Nanobody design against a zinicin-like metallopeptidase

An isoleucine on a short beta strand gave this site its character, offering a binder both a greasy side chain and a backbone available for hydrogen bonds. It belonged to a zinicin-like metallopeptidase from Eubacteriales, and beside it lay a loop and helices dotted with acidic residues. All structures and binding effects here were estimated by computation, and only experiments could confirm them.

The target sequence was: MNAFPDEERFTQILTECADELPDGLFDQLNLGIHVSPMVRTSEASQPQQALYVLGEYRKDAMGRSIVIYYGSFARLFSHLSEEALRSRMRETLRHELRHHLEHQGGEYDLEWEDHLQMEEYRARLQKK

The starting nanobody was: EVQLVESGGGLVQAGGSLRLSCVASGIVSRLLSMAWYRQPPGNERDWVATIVKSSTSYADSVKGRFTVSRDNAKNTLYLQMNSLEPEDTATYYCWDAFRGIWGQGTLVTVSS

This is the structural model for those sequences.
């Protein structure tokens, strides 16, 4: 009940995760980044195995946005420490930014992919 | 509870300038993903400008004339509007995308 961060604390953690990344990676995200209270499940879910959607990249006629599903985090990760939760949030944000990068194309994609790959490599080295 | 309050709207002659402010209260983290929207009379709410961290983007109709910026120390979002045209007449809304919160709006009227 009180162990999992509330939405404002979750938003604070997500802001700190975003601060770790170069500002240019957020270019053209004109509909912004949203924190949704919804619990989202994948269409690939099966009756006895929910597959939670933690984040989503959206591109439509109105623009481009990222949604981070607070409800899904609360459902799936309610037992994690705040440090472990932050790591999962960081991974989710980076994943959605890769989708954004894919839709922008060009040289920007190459430099961003290098950055993401190096950050993941460094994270694996620190996981001991 | 987070609240957004816009100010700075009013009546201005075409070619003039206005600076809108949006002050956020009740937050513990800085404003990360913020935007300005506008609703012309009798029309739907249209996107104007966004700031995510320090990255800015603008609707084509305002590019070069409008500048969005943020002062994190004051939890305040700004919209500098220059070279105003009558079609810029609208109620301008501040939007915090992270939290899904709209301000109440400030009316801008641009007279010919």
């Amino acid at each position: 009940m009180n162990a999992f961060p509330d939405e404002e604390r979750f938003t604070q953690i997500l802001t700190e995760c975003a601060d770790e990344l170069p500002d240019g990676l957020f270019d053209q995200l004109n509909l912004g980044i949203h924190v949704s209270p919804m619990v989202r499940t994948s269409e690939a879910s099966q009756p006895q195995q929910a597959l939670y959607v933690l984040g989503e990249y959206r591109k439509d006629a109105m623009g481009r946005s990222i949604v981070i599903y607070y409800g899904s985090f609360a459902r799936l990760f309610s037992h994690l420490s705040e440090e472990a939760l932050r790591s999962r949030m960081r991974e989710t944000l980076r994943h959605e930014l890769r989708h954004h990068l894919e839709h922008q194309g060009g040289e920007y994609d190459l430099e961003w992919e290098d950055h993401l790959q190096m950050e993941e490599y460094r994270a694996r080295l620190q996981k001991k | 509870e987070v609240q957004l309050v816009e100010s700075g709207g009013g009546l201005v002659q075409a070619g003039g300038s206005l600076r809108l402010s949006c002050v956020a209260s009740g937050i513990v983290s800085r404003l990360l993903s913020m935007a300005w929207y506008r609703q012309p009379p009798g029309n739907e709410r249209d996107w104007v400008a966004t700031i995510v961290k320090s990255s800015t983007s603008y609707a084509d109709s305002v590019k070069g004339r409008f500048t969005v910026s943020r002062d994190n120390a004051k939890n305040t979002l700004y919209l500098q509007m220059n070279s105003l045209e009558p079609e810029d007449t609208a109620t301008y809304y501040c939007w915090d995308a992270f939290r899904g919160i709209w301000g109440q709006g400030t009316l801008v009227t641009v007279s010919s």

Numbering runs sequentially along each chain, not by an antibody scheme. At the outset, the binder's CDR3 lay along the target strand from Ile33 to Val35, CDR1 faced the helix carrying Glu8 and Thr15, and CDR2 met Asp23, Phe26 and Asp27. Each step changed one binder residue in the current lead, initially this starting design.

Step 1. Changing Ala97 to Leu in CDR3 ranked worse. Alanine had hydrogen-bonded through its backbone to the target's His34. Leucine kept that bond and also leaned against the histidine, so the contacts offered no clear reason for the setback.

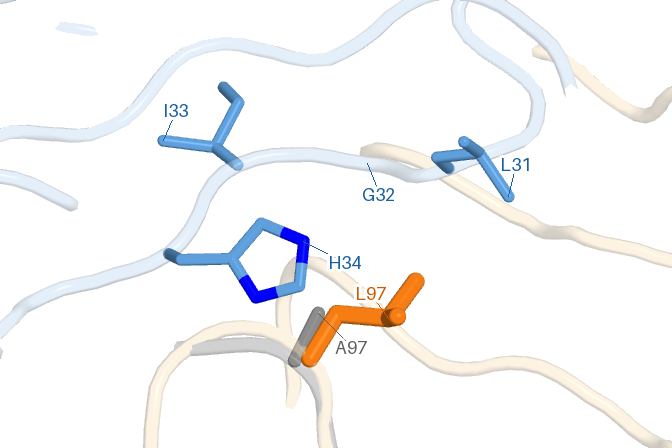
Ala97 to Leu beside target Gly32, Ile33 and His34, with the old side chain gray, the new one orange and target residues blue. Each close-up shows one of several predicted models, with close polar atoms joined by dashes; the text goes by what most predictions agree on, which may be fewer bonds.

Step 2. With Ser55 to Gly in CDR2, predicted affinity fell. Serine had rested against the target's Phe26 and Asp27, hydrogen-bonding to Asp27 and the backbone of Asp23. Glycine hardly reached any of them, suggesting that this position needed a side chain to engage the surface.

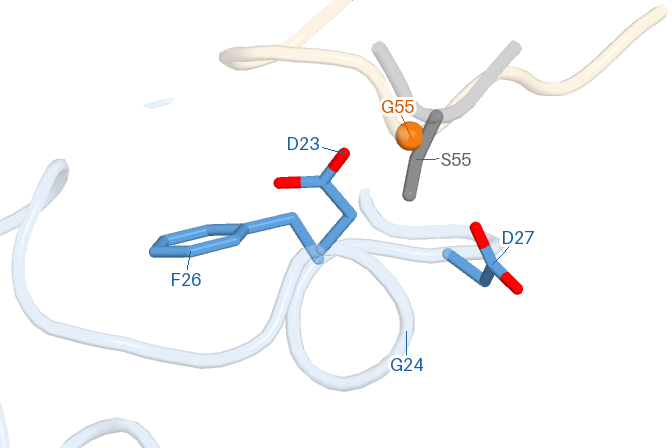
Ser55 to Gly near target Asp23, Phe26 and Asp27.

Step 3. Ser29 to Asp, in CDR1, was predicted to be deleterious. Contact with the target's Gln12 survived, but serine's hydrogen bond to Glu8 disappeared. Replacing a hydrogen-bond donor with a negative charge next to a glutamate probably introduced repulsion.

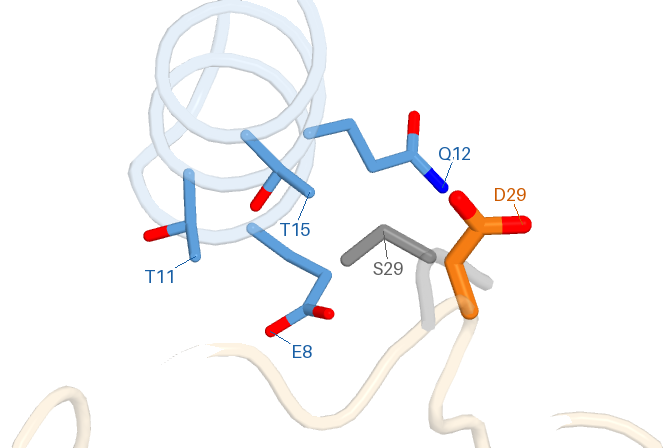
Ser29 to Asp near target Glu8 and Gln12.

Step 4. The conservative change Lys53 to Arg in CDR2 ranked worse. Lysine had touched the target's Ala18 and Phe26, formed a salt bridge with Asp23, and hydrogen-bonded to the backbones of Ala18 and Leu21. Arginine retained all this and added a salt bridge to Asp19. The contacts did not account for the result, though lysine's compact tip may have fitted better among the backbone carbonyls.

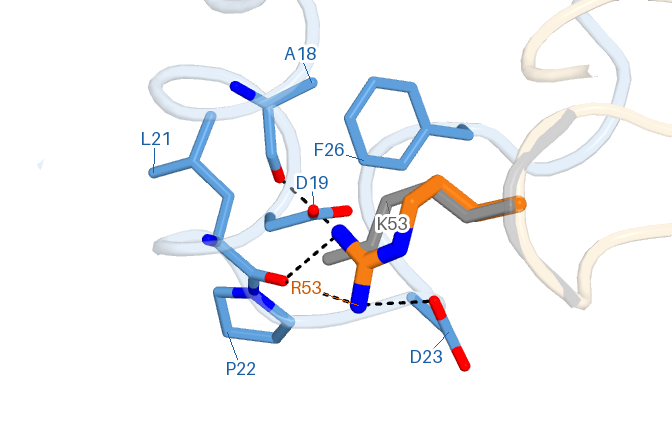
Lys53 to Arg among target Ala18, Asp19, Leu21, Asp23 and Phe26.

Step 5. When CDR3 received Ala97 to Thr, predicted affinity rose. Threonine preserved the backbone bond to the target's His34, pressed against that residue, and added a hydrogen bond to the backbone of Ile33. A hydroxyl suits the polar edge of a strand, and it plausibly outweighed the contacts lost between binder Leu32 and target Ala18, and between binder Ser33 and target Ile33. This design became the current lead.

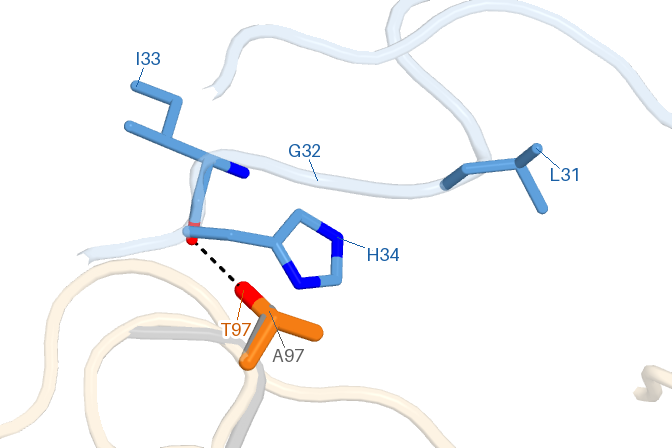
Ala97 to Thr beside target Gly32, Ile33 and His34.

Step 6. Val28 to Leu in CDR1 was predicted to be neutral. Both residues touched the target's Glu8 and hydrogen-bonded to it through their backbone, which needs no particular side chain. Nearby, binder Ser29 and Leu32 picked up contacts with target Thr15 and Ala18, to no net benefit. Valine stayed.

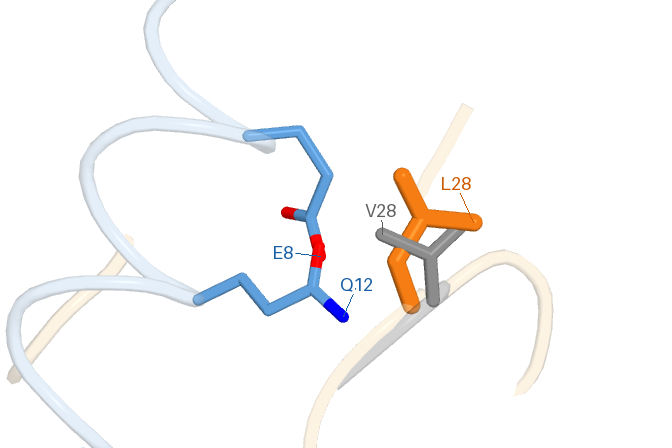
Val28 to Leu near target Glu8 and Gln12.

Step 7. Changing Thr97 to Gly in CDR3 ranked worse. The backbone bond to the target's His34 remained, but the side-chain contact with it vanished, as did the hydrogen bond to Ile33. Binder Ser33 regained its contact with target Ile33, apparently too little to compensate. Glycine may also have loosened the loop.

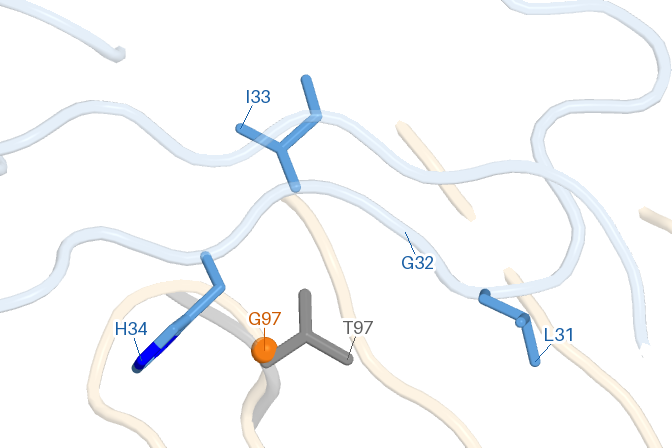
Thr97 to Gly beside target Ile33 and His34.

Step 8. Predicted affinity fell sharply with Val52 to Phe in CDR2. Like valine, the ring met the target's hydrophobic Phe26 and Ile33. However, binder Ser33 and Trp47 lost their hydrogen bonds to the backbones of target Ile33 and Asn30, respectively, and binder Lys53 lost contact with Ala18. The ring was probably too bulky and displaced its neighbors.

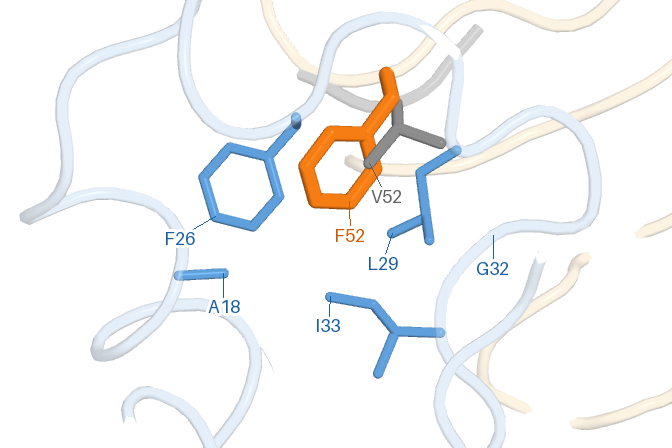
Val52 to Phe against target Phe26 and Ile33.

Step 9. Arg30 to Tyr in CDR1 left the ranking about level. Tyrosine still lay against the target's Thr15 but gave up arginine's salt bridge to Asp19, which binder Lys53 now touched. That bridge therefore seemed dispensable, as charge pairs at a protein surface often are. The current lead kept arginine.

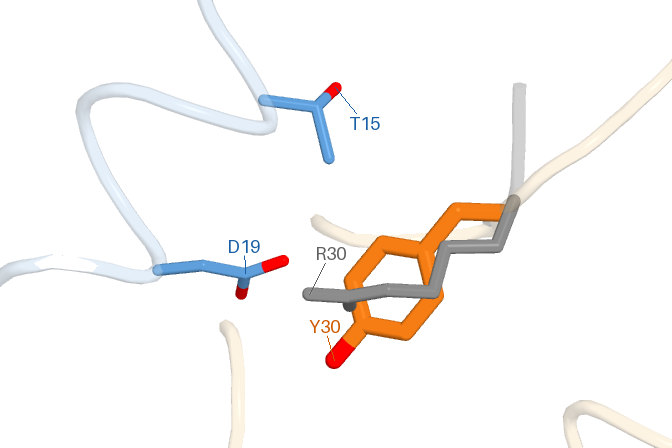
Arg30 to Tyr near target Thr15 and Asp19.

Step 10. In CDR3, Arg99 to Val was predicted to be deleterious. Arginine had formed a salt bridge with the target's Glu8, whereas the short, uncharged valine only grazed Thr11. Binder Ser29 also lost contact with target Gln12. This charge pair appeared to matter more than the one in the previous step.

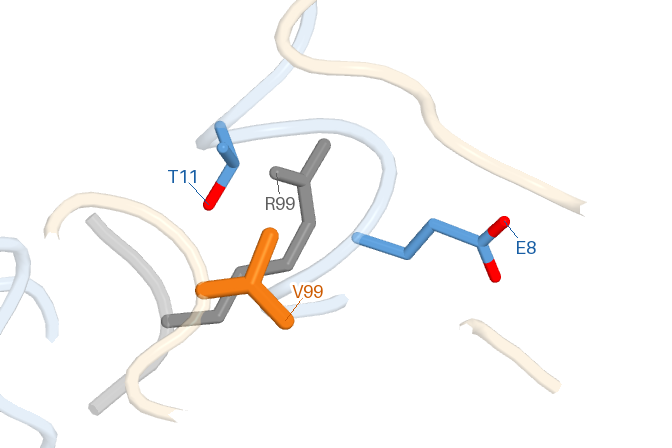
Arg99 to Val near target Glu8 and Thr11.

Step 11. Ser55 to Thr in CDR2 made little difference to predicted affinity. Threonine nestled against the target's Asp23, Phe26 and Asp27, trading serine's hydrogen bonds for a bond to the backbone of Phe26. Taken with the glycine result, this suggested that a small hydroxyl-bearing side chain served here, even with different partners. Serine was retained.

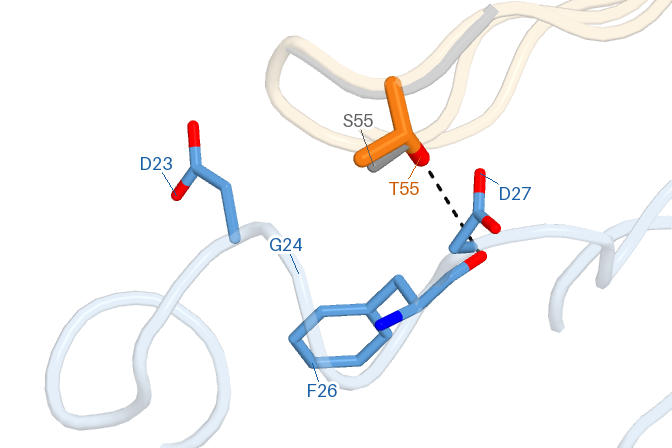
Ser55 to Thr near target Asp23, Phe26 and Asp27.

Step 12. Thr97 to Trp in CDR3 ranked about the same. Tryptophan spread across the target's Leu31, Gly32 and His34 but made none of threonine's hydrogen bonds. Binder Phe98 also lost its backbone pairing with target Ile33 and Val35, and binder Trp95 came away from His34. The broad ring may have made up in surface contact what it cost in hydrogen bonding. Threonine remained in the current lead.

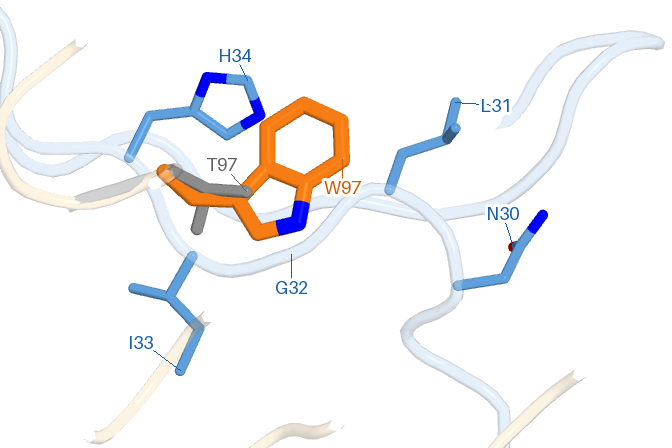
Thr97 to Trp over target Leu31, Gly32 and His34.

Step 13. The binder's Ser33 to Ile, in CDR1, ranked far worse. Serine had hydrogen-bonded to the backbone of the target's Ile33, while the new side chain could only press against that residue and Gly32. Binder Val28, Val52 and Ser55 lost contacts with target Glu8, Ile33 and Phe26, respectively. A branched hydrocarbon probably crowded the strand while depriving its backbone of a polar partner.

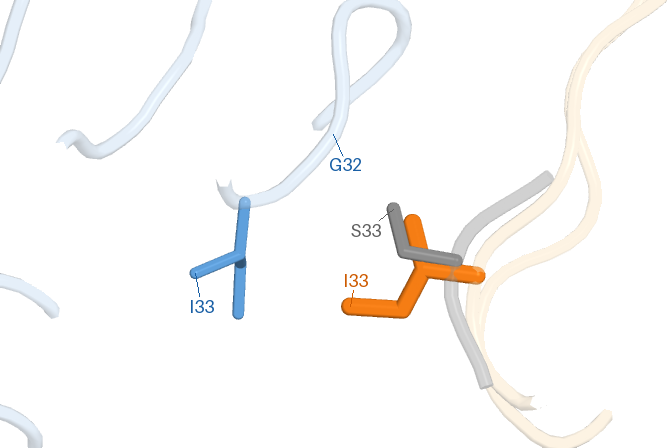
Binder Ser33 to Ile against target Gly32 and Ile33.

Step 14. Ser57 to Arg in CDR2 was predicted to be strongly deleterious. Serine had only brushed the target's Asn30. Arginine reached both Gln28 and Asn30 but formed no salt bridge, and binder Val28 lost contact with target Glu8. An unpaired charge and extra bulk may have been costly, although the contacts hardly explained so large a drop.

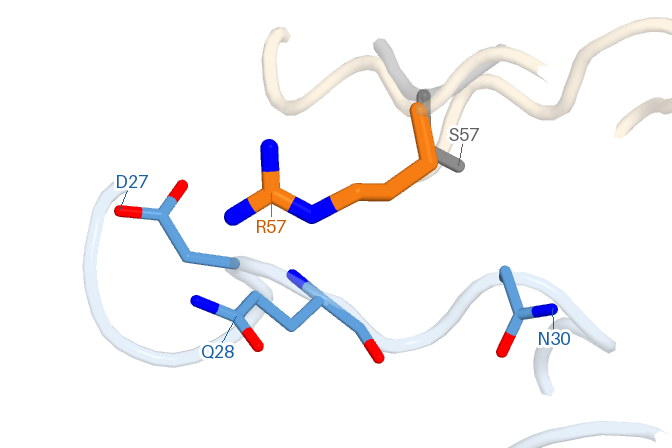
Ser57 to Arg near target Gln28 and Asn30.

Step 15. Phe98 to Leu in CDR3 was predicted to be beneficial. Phenylalanine had touched the target's Thr11, Leu14, Thr15, Ile33 and Val35, between helix and strand. Leucine's side chain met only Thr11 and Ile33, but the backbone pairing with Ile33 and Val35 held. Meanwhile, binder Leu32 regained target Ala18, and binder Arg99 reached Thr11. The smaller hydrophobic residue may have let its neighbors settle closer. This became the current lead.

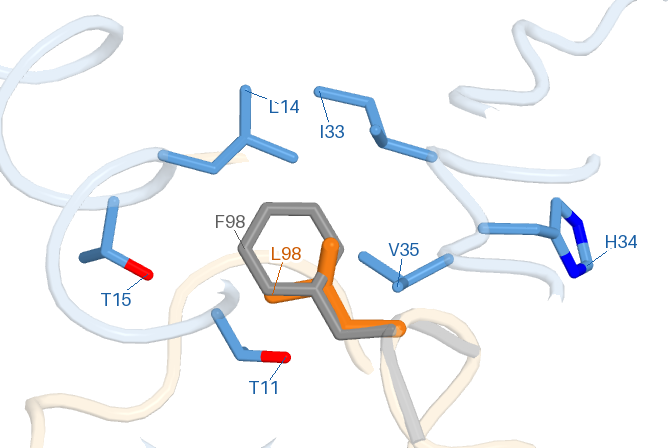
Phe98 to Leu among target Thr11, Leu14, Thr15, Ile33 and Val35.

Step 16. Ser57 to Thr in CDR2 ranked about even. Threonine turned a glancing contact with the target's Asn30 into a firmer one, without a new hydrogen bond. This peripheral position seemed to tolerate a small, neutral replacement without rewarding it, and serine stayed.

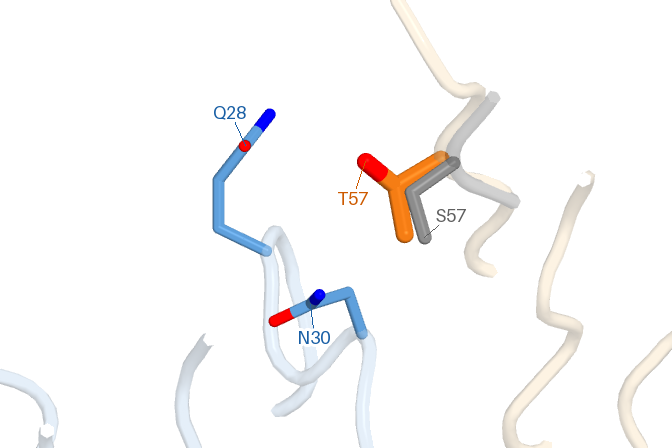
Ser57 to Thr near target Gln28 and Asn30.

The best design overall came from step 15 and carried Ala97 to Thr and Phe98 to Leu. It ranked far better than the start, and its interface was predicted with confidence.

Its sequence was: EVQLVESGGGLVQAGGSLRLSCVASGIVSRLLSMAWYRQPPGNERDWVATIVKSSTSYADSVKGRFTVSRDNAKNTLYLQMNSLEPEDTATYYCWDTLRGIWGQGTLVTVSS

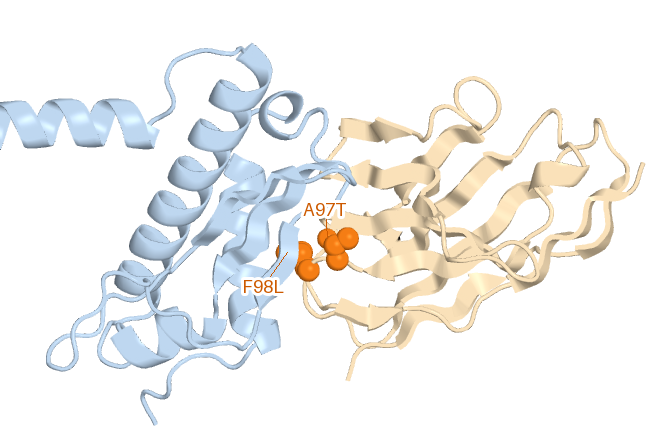
The final complex, with the target pale blue, the binder pale orange and side chains that differ from the start as orange spheres.

The predictions favored a binder that paired closely with the target strand from Ile33 to Val35. That meant leucine over phenylalanine at binder position 98, with small hydroxyl-bearing residues at 33 and 97 bonding to the backbone of target Ile33. Tryptophan matched threonine at 97 through different contacts, while alanine, leucine and glycine fared less well. Compact Val52 covered the target's Phe26 and Ile33. Binder Trp47 and Thr50 bonded to the backbone of target Asn30, though neither was varied.

Around that core, the predictions favored lysine at binder position 53 for target Asp23 and the neighboring backbone, arginine at 99 for Glu8, and serine or threonine at 55 beside Phe26 and Asp27. Binder positions 28 and 30 tolerated the replacements tried. The models argued against an aromatic ring at 52, a branched hydrophobic residue at 33, arginine at 53 or 57, glycine at 55, and a negative charge at 29 facing the target's Glu8.